# An Antibody Fv Against a RelE/StbE-Family Toxin

The target is a type II toxin-antitoxin system mRNA interferase toxin of the RelE/StbE family, from unclassified Candidatus Peregrinibacteria.

Target sequence: MLNIKYHRQFIKQFKKIPDEIQKKLIGLENIFQINPLEPRLRCKKLAGKLKNKYSFRITGEYRLIFEFISDKEALFLNIEHRKDIYKN

Starting antibody Fv, VH then VL, each chain numbered sequentially: VH: QVQLQQSGPDVVRPGVSVKISCKGSGYAFTYYNVHWVKQSHAKSLEWIGVIVPYDGYTKYNQKFKGKAAITVDKSSSTAYLELARLTSEDSAIYYCASVKNRPYFIYWGQGTSVTVSS VL: DIVLTQSPATLSVTPGDSVSLSCRASQTIKDYLHWYQQKSHESPRLLIKYASTLDSGIPSRFSGSGSGTDFTLSINSVETEDFGMYFCQQTYNLPLTFGAGTKLELK

Folding the sequences together gives this model.
Amino acid sequence: MLNIKYHRQFIKQFKKIPDEIQKKLIGLENIFQINPLEPRLRCKKLAGKLKNKYSFRITGEYRLIFEFISDKEALFLNIEHRKDIYKN
Amino acid sequence: QVQLQQSGPDVVRPGVSVKISCKGSGYAFTYYNVHWVKQSHAKSLEWIGVIVPYDGYTKYNQKFKGKAAITVDKSSSTAYLELARLTSEDSAIYYCASVKNRPYFIYWGQGTSVTVSS
Amino acid sequence: DIVLTQSPATLSVTPGDSVSLSCRASQTIKDYLHWYQQKSHESPRLLIKYASTLDSGIPSRFSGSGSGTDFTLSINSVETEDFGMYFCQQTYNLPLTFGAGTKLELK
């Protein structure tokens, strides 16, 4: 099972997102820790300036950005809102 | 103050099913994974599987697929282990164990003895 | 499945003795190994997580070491309350697996 670590930026953002999104992320993290390949997570590898990073969907509007530190360790980097993606 | 309270012992005949309960209290039940562990007469421990109560996601040890079914009732903060078509090999103590986003087990139920007798 | 082999099966000691319990994995599990104590008629209790980190409230006479495939639980100066079963568990791969245990008993 994965060992999950948290970047300082992720911790700050987590406290600021809506409570409903926080609860959803906790549940998805539990699934991710057991099986990061679970289809409901919709994990995908990112491209461009986020090369070598990954995301999984929290809701239709929010996604988690993370990286693998090793084959059994993941670092949660930050939470993105989908509207901010348009500005790249 | 985290507590996992399991249902009492069962003595059953071969071929029937049993359903073991595990009630969590003193914490936010839906955010703690619930694992089930079998301890046989040789005192060996076997992991049966896990449920994520928030989504109902389950993962089983392949050895127990078709034997075990793990479910949860979020409204009562209770997880269940159902064992089907019991044989003498299913006689064991069954534990629930709970933890928040960790792979090791911090909180354990008291265990439920299942005895399958002819 | 990853097999954990614990040795010895039984360890008979006198209070005050220092002892070491072995757990060997059939493949590398890095430091994804945890130790549990189970006293007679009780549920297992977490002692050590990630090979070497003591869980909260565990006496400092317990320590763990190792990585990869070879792991050791050490008890410095065994006390009468330490008698019971000791299990190692790996969480590197599913299914999660346990060793068969080492019984620590009074000589």

Every structure and every binding outcome described here is computed; none has been measured.

1. In the event of VH Y57I + VL T91P, affinity for the target will probably decrease, and by a wide margin, so the parent stays as it is. In the parent, VH Tyr57 (CDR-H2) packs against target Ile31, Ile34, Glu38 and Arg40, while VL Thr91 (CDR-L3) shares a backbone-to-backbone hydrogen bond with target Met1. The variant settles into no reliable pose. Isoleucine keeps the greasy character of position 57 but lacks the aromatic ring and hydroxyl, which may matter beside such a mixed surface.

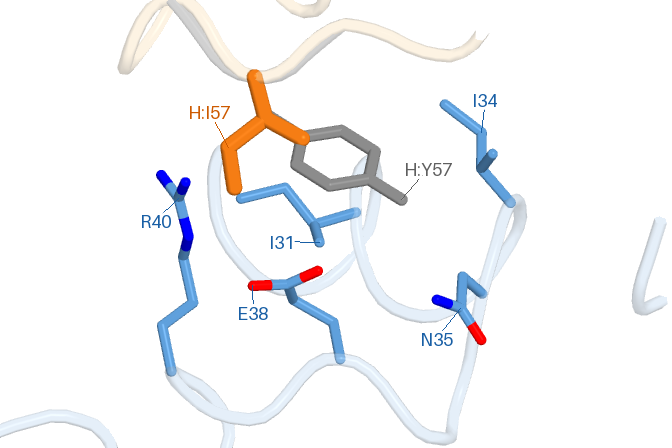
VH Y57I laid onto the parent's pose, with the old side chain gray, the new one orange and target residues Ile31, Ile34, Asn35, Glu38 and Arg40 blue. Dashes in these pictures mark polar contacts in a single prediction; some don't hold up in repeat predictions, and the text doesn't count them.

2. Change: VH V50R + VL Y50H. Predicted effect on the binder's hold on the target: much looser, and neither edit is kept. VH Val50 (CDR-H2) rests on target Ile34, and VL Tyr50 (CDR-L2) rests on target Asn3. With both replaced, the model finds no dependable arrangement. A likely contributor is the placing of a charged arginine where a small greasy side chain met an isoleucine.

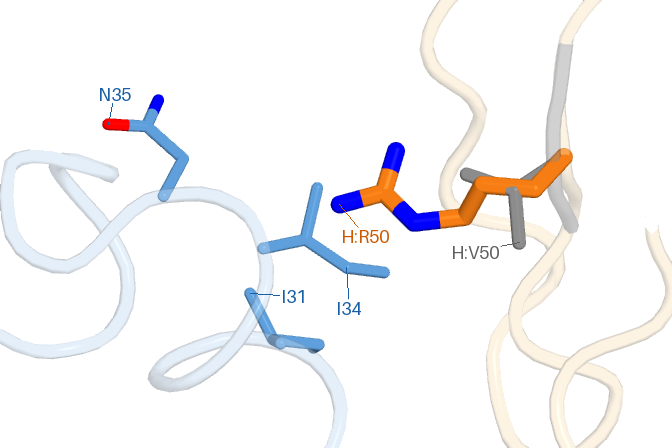
VH V50R laid onto the parent's pose, near target residues Ile31, Ile34 and Asn35.

3. When VH N33G + VH Y57L is modeled, the complex with the target is destabilized, and the parent is retained. At position 33 (CDR-H1), the asparagine's packing on target Asn30 gives way to a backbone hydrogen bond from Gly33 to the same residue. Leu57 still covers target Ile31 and Ile34 but no longer touches Glu38 or Arg40. In VL, Lys30 loses its salt bridge with target Asp71, and Tyr32 its contacts with Lys72. Leucine probably serves the greasy half of the Tyr57 site and neglects the polar half.

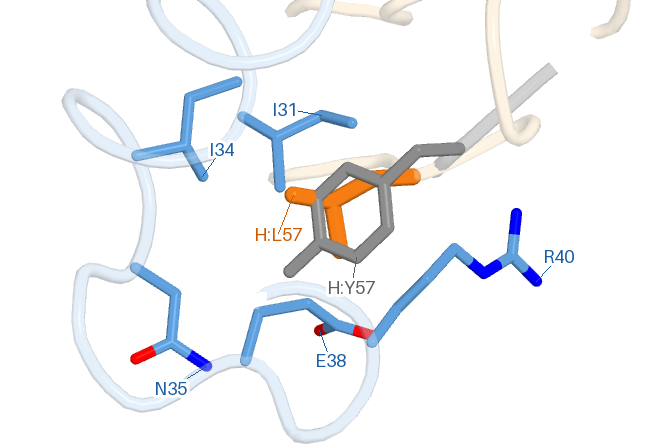
VH Y57L beside target residues Ile31, Ile34, Asn35, Glu38 and Arg40.

4. In the event of VH Y57R + VL Y32F, affinity for the target will probably decrease sharply; the parent is unchanged. Tyr57 again gives up its place over target Ile31, Ile34, Glu38 and Arg40. VL Tyr32 (CDR-L1) packs on target Asn3 and Lys72 and hydrogen-bonds to the backbone of Lys72, a bond that phenylalanine, without a hydroxyl, cannot make. No trustworthy pose emerges. The new arginine may also be repelled by target Arg40.

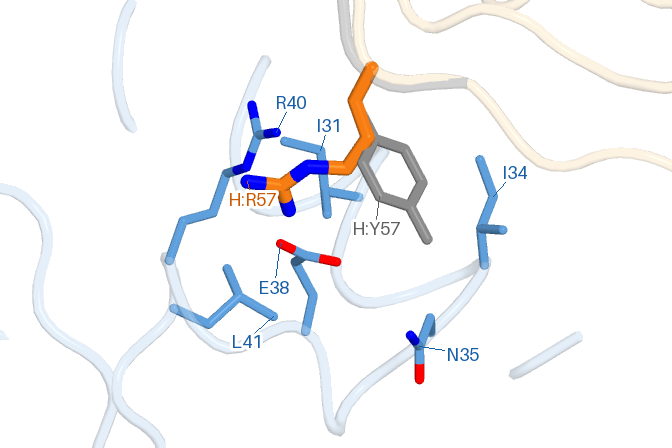
VH Y57R laid onto the parent's pose, with target residues Ile31, Ile34, Asn35, Glu38, Arg40 and Leu41.

5. Change: VH Y57L + VL Y92Q. Predicted effect on the binder's hold on the target: far looser, so both edits are dropped. VL Tyr92 (CDR-L3) is a busy residue in the parent: it shares a backbone-to-backbone hydrogen bond with target Met1, makes a backbone hydrogen bond to Lys72, packs on Lys72, and hydrogen-bonds to Asp71. The variant has no well-defined pose. Glutamine is polar but has no ring to lay against the lysine, a plausible part of the loss.

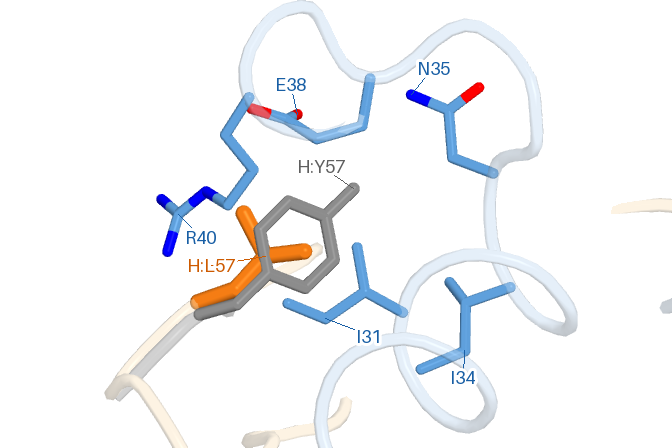
VH Y57L laid onto the parent's pose, with target residues Ile31, Ile34, Asn35, Glu38 and Arg40.

6. When VH N33K + VH D55N is modeled, the complex with the target is stabilized, and both edits carry forward into a new parent. Asn33 had only packed on target Asn30. Lys33 packs on Met1, Asn30 and Ile34, and hydrogen-bonds to Asn30 and Gln33. Position 55 (CDR-H2) merely grazes target Ile31 and Arg40 before and after. The longer, charged lysine probably reaches polar partners that asparagine could not, though the share owed to D55N is unresolved.

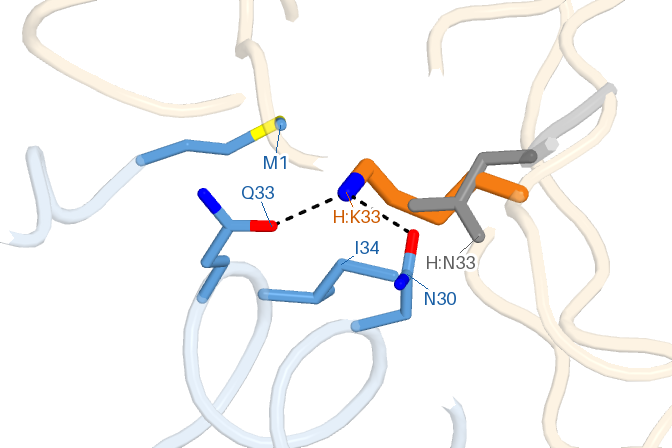
VH N33K among target residues Met1, Asn30, Gln33 and Ile34.

7. In the event of VH Y54V + VH K100R, affinity for the target will probably increase; both edits join the parent. Tyr54 (CDR-H2) had covered target Lys24, Gly27 and Leu28, whereas Val54 packs only on Lys23. Lys100 (CDR-H3) had little more than a glancing touch on Asn30; Arg100 packs on Ile26 and makes a backbone hydrogen bond to Asn30. Nearby, VH Asn55 now hydrogen-bonds to the backbone of target Gly27. The gains around Arg100 and Asn55 may repay what Tyr54 gave up, but the two edits are not separated.

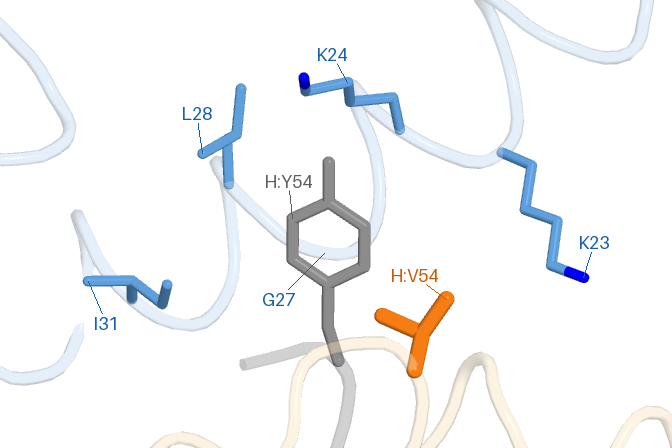
VH Y54V near target residues Lys23, Lys24, Gly27, Leu28 and Ile31.

8. Change: VH Y57H + VL D55E. Predicted effect on the binder's hold on the target: much looser, and the parent stands. Tyr57 packs on target Ile31, Ile34, Glu38 and Arg40 here too, while VL Asp55 (CDR-L2) has no lasting contact with the target. The variant's pose cannot be trusted. Histidine is aromatic, but smaller and more polar than tyrosine, so it may cover the isoleucines less well.

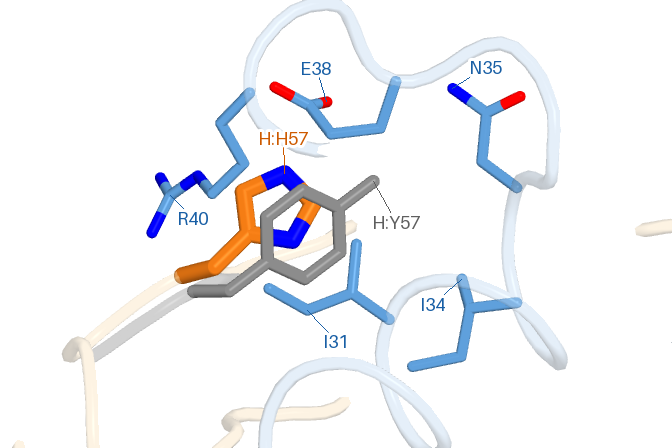
VH Y57H laid onto the parent's pose, with target residues Ile31, Ile34, Asn35, Glu38 and Arg40.

9. When VH Y31F + VH V52F is modeled, the complex with the target is strongly destabilized, so neither edit survives. Tyr31 (CDR-H1) packs on target Lys23 and Ile26 and makes a backbone hydrogen bond to Asn30. Val52 (CDR-H2) packs on Gly27 and Asn30. The model offers no firm placement for the variant. Phenylalanine is much bulkier than valine, and position 52 may have no room for it.

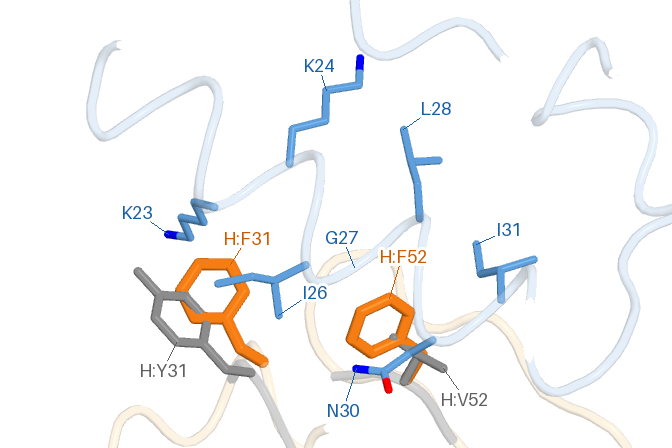
VH Y31F and V52F laid onto the parent's pose, with target residues Lys23, Lys24, Ile26, Gly27, Leu28, Asn30 and Ile31.

10. In the event of VH R100M + VL Y92Q, affinity for the target will probably decrease by a large amount; the parent is kept. Arg100 packs on target Ile26 and makes a backbone hydrogen bond to Asn30, and VL Tyr92 holds Met1, Asp71 and Lys72 as before. The variant yields no reliable pose to compare. Methionine removes a positive charge and glutamine removes a ring, and either loss could contribute.

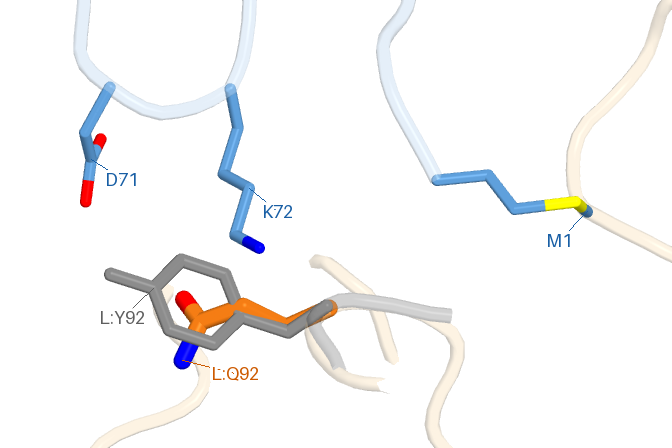
VL Y92Q with target residues Met1, Asp71 and Lys72.

11. Change: VL Y32D + VL Y92D. Predicted effect on the binder's hold on the target: far looser, leaving the parent in place. Both tyrosines lose nearly everything: Asp32 only brushes target Lys72, and Asp92 only brushes Met1. The packing on Asn3 and Lys72 disappears, as do the hydrogen bonds to Asp71 and Lys72. Aspartate is small and has no ring, and its charge may be unwelcome near target Asp71.

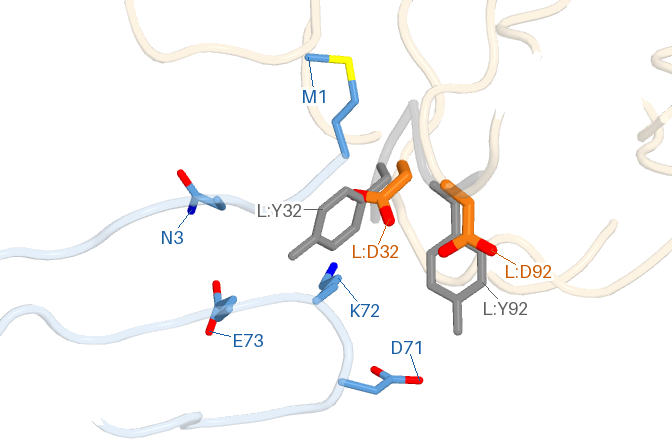
VL Y32D and Y92D near target residues Met1, Asn3, Asp71, Lys72 and Glu73.

12. When VH Y31M + VH K33Y is modeled, the complex with the target is strongly destabilized, and the parent remains. Yet Met31 keeps the packing on target Lys23 and Ile26 and the backbone hydrogen bond to Asn30. Tyr33 still packs on Met1, Asn30 and Ile34, adds Gln33, and hydrogen-bonds to Gln33 and the backbone of Asn30. Some CDR-H2 contacts shift, but the contacts do not explain so large a drop.

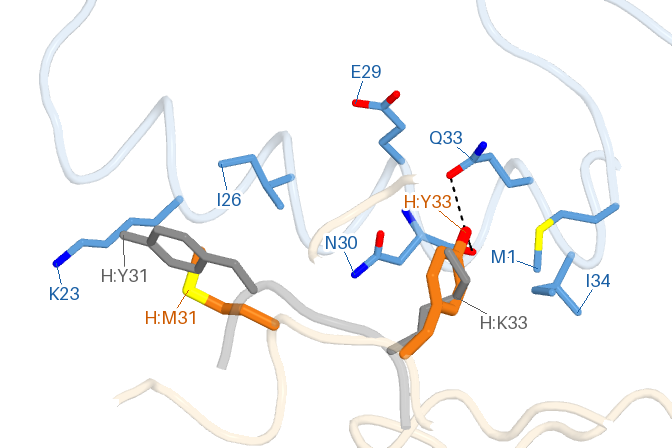
VH Y31M and K33Y among target residues Met1, Lys23, Ile26, Glu29, Asn30, Gln33 and Ile34.

13. In the event of VH F105E + VL N93D, affinity for the target will probably increase, and both edits enter the parent. VL Asn93 (CDR-L3) had hydrogen-bonded to target Lys72; Asp93 packs on that lysine and forms a salt bridge with it. VH position 105 (CDR-H3) has no steady target contact either way. The pose also shifts, with VH Val54 now packing on Ile31 and Tyr57 on Asn35. Opposite charges at Lys72 are a reasonable explanation, though F105E is not ruled out.

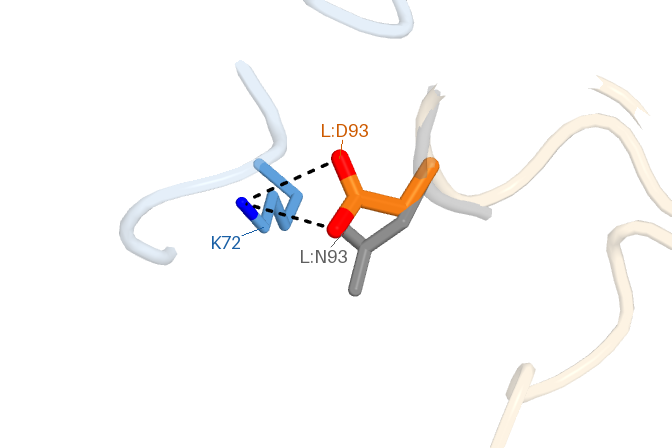
VL N93D at target Lys72, with the old binder laid onto the new pose.

14. Change: VH V50F + VL Y92Q. Predicted effect on the binder's hold on the target: much looser; the parent is not altered. Phe50 packs on target Met1, where Val50 had barely met Ile34. Gln92 keeps the backbone hydrogen bond to Asn3 but loses the packing on Lys72. The pose moves, and VH Tyr31 trades its backbone bond to Asn30 for contacts with Asp19 and Gln22. The larger ring at position 50 may help push the binder out of register.

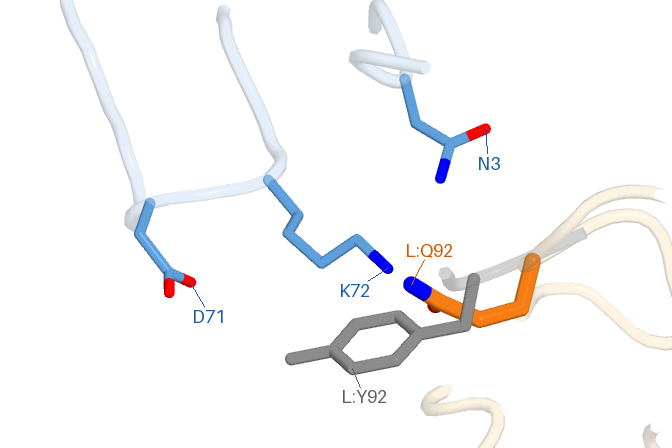
VL Y92Q with target residues Asn3, Asp71 and Lys72.

15. When VH Y31R + VH N101R is modeled, the complex with the target is strongly destabilized, so the parent goes on unchanged. Arg31 gains a salt bridge with target Asp19 and still packs on Ile26, but loses Lys23 and the backbone bond to Asn30. Arg101 (CDR-H3) packs on Tyr6, replacing Asn101's hydrogen bonds to Glu29 and Gln33. The pose shifts, and VH Lys33 lets go of Met1 and Asn30. One new salt bridge probably cannot offset these losses.

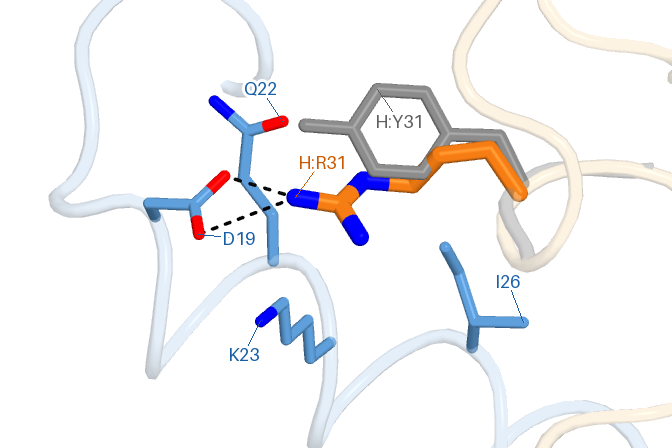
VH Y31R near target residues Asp19, Gln22, Lys23 and Ile26, with the old binder laid onto the new pose.

16. In the event of VH V52K + VH K59Y, affinity for the target will probably decrease greatly, and the parent is preserved. Val52 packs on target Asn30 and Ile34, and Lys59 (CDR-H2) also packs on Ile34. No stable pose is found for the variant. Lysine's charge is a poor match for the greasy Ile34, which may account for part of the loss.

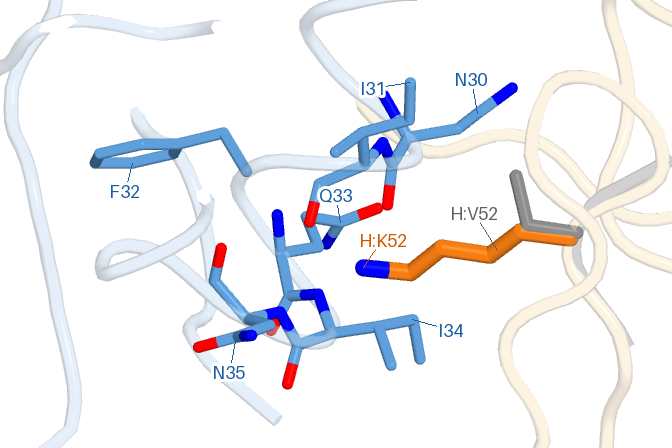
VH V52K laid onto the parent's pose, with target residues Asn30, Ile31, Phe32, Gln33, Ile34 and Asn35.

17. Change: VH N55Y + VH Y57V. Predicted effect on the binder's hold on the target: looser, and the parent is left as it was. Tyr55 spreads over target Gly27, Leu28, Ile31 and Arg40, where Asn55 had packed on Ile31 alone. Val57, however, keeps only Ile34, giving up Asn35 and both the packing and the hydrogen bond to Glu38. The added ring at 55 apparently does not make up for the one removed at 57.

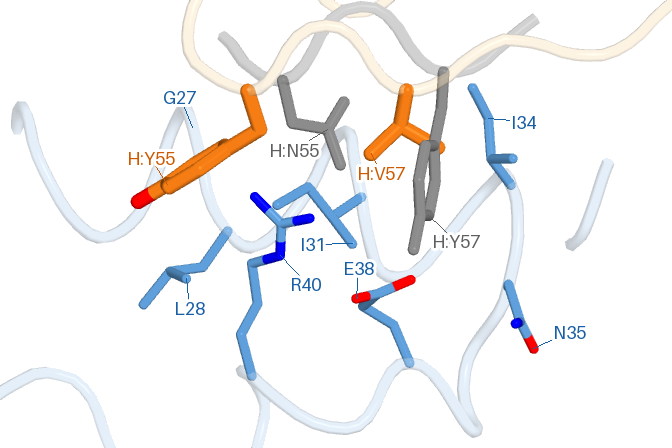
VH N55Y and Y57V with target residues Gly27, Leu28, Ile31, Ile34, Asn35, Glu38 and Arg40.

The best design is therefore the parent of that last variant. It carries N33K, Y54V, D55N, K100R and F105E in VH and N93D in VL, and is predicted to bind far more tightly than the starting Fv.

Final design, VH then VL: VH: QVQLQQSGPDVVRPGVSVKISCKGSGYAFTYYKVHWVKQSHAKSLEWIGVIVPVNGYTKYNQKFKGKAAITVDKSSSTAYLELARLTSEDSAIYYCASVRNRPYEIYWGQGTSVTVSS VL: DIVLTQSPATLSVTPGDSVSLSCRASQTIKDYLHWYQQKSHESPRLLIKYASTLDSGIPSRFSGSGSGTDFTLSINSVETEDFGMYFCQQTYDLPLTFGAGTKLELK

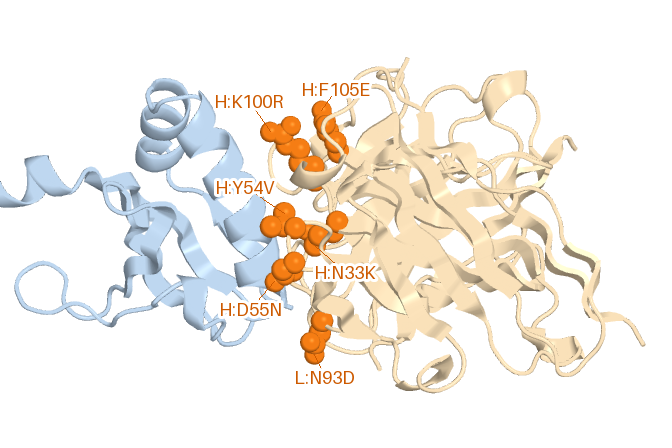
The whole final complex, target pale blue and binder pale orange, with the side chains that differ from the start as orange spheres.

What this target wants from a binder

The predictions favor a tyrosine at VH 57, over target Ile34, Asn35 and Glu38. Isoleucine, leucine, valine, arginine and histidine all fare worse there, though always alongside a second edit. VH 31 also favors tyrosine over phenylalanine, methionine and arginine, with the same caution. VH 50 and 52 appear to want a small, greasy valine: both large and charged replacements accompany heavy losses.

At VH 33, a lysine that reaches target Asn30 and Gln33 looks better than asparagine, while glycine and tyrosine appear only in weaker variants. In VL, Tyr92 is best left alone, since neither glutamine nor aspartate replaces its ring against Lys72. Next to it, an acid at VL 93 suits that same lysine. Charge thus seems to help where it meets an opposite charge, not where it displaces an aromatic anchor.

The final model also relies on VH Arg102, which pairs with target Glu29 and packs on Tyr6, Phe10 and Phe14, and on VL Lys30 and Asp31, which pair with Glu73 and Lys5. None of these was varied, so keeping them is a precaution, not a tested rule. The predictions advise against trimming the tyrosines, crowding the valines, or trusting a single new salt bridge to pay for lost packing.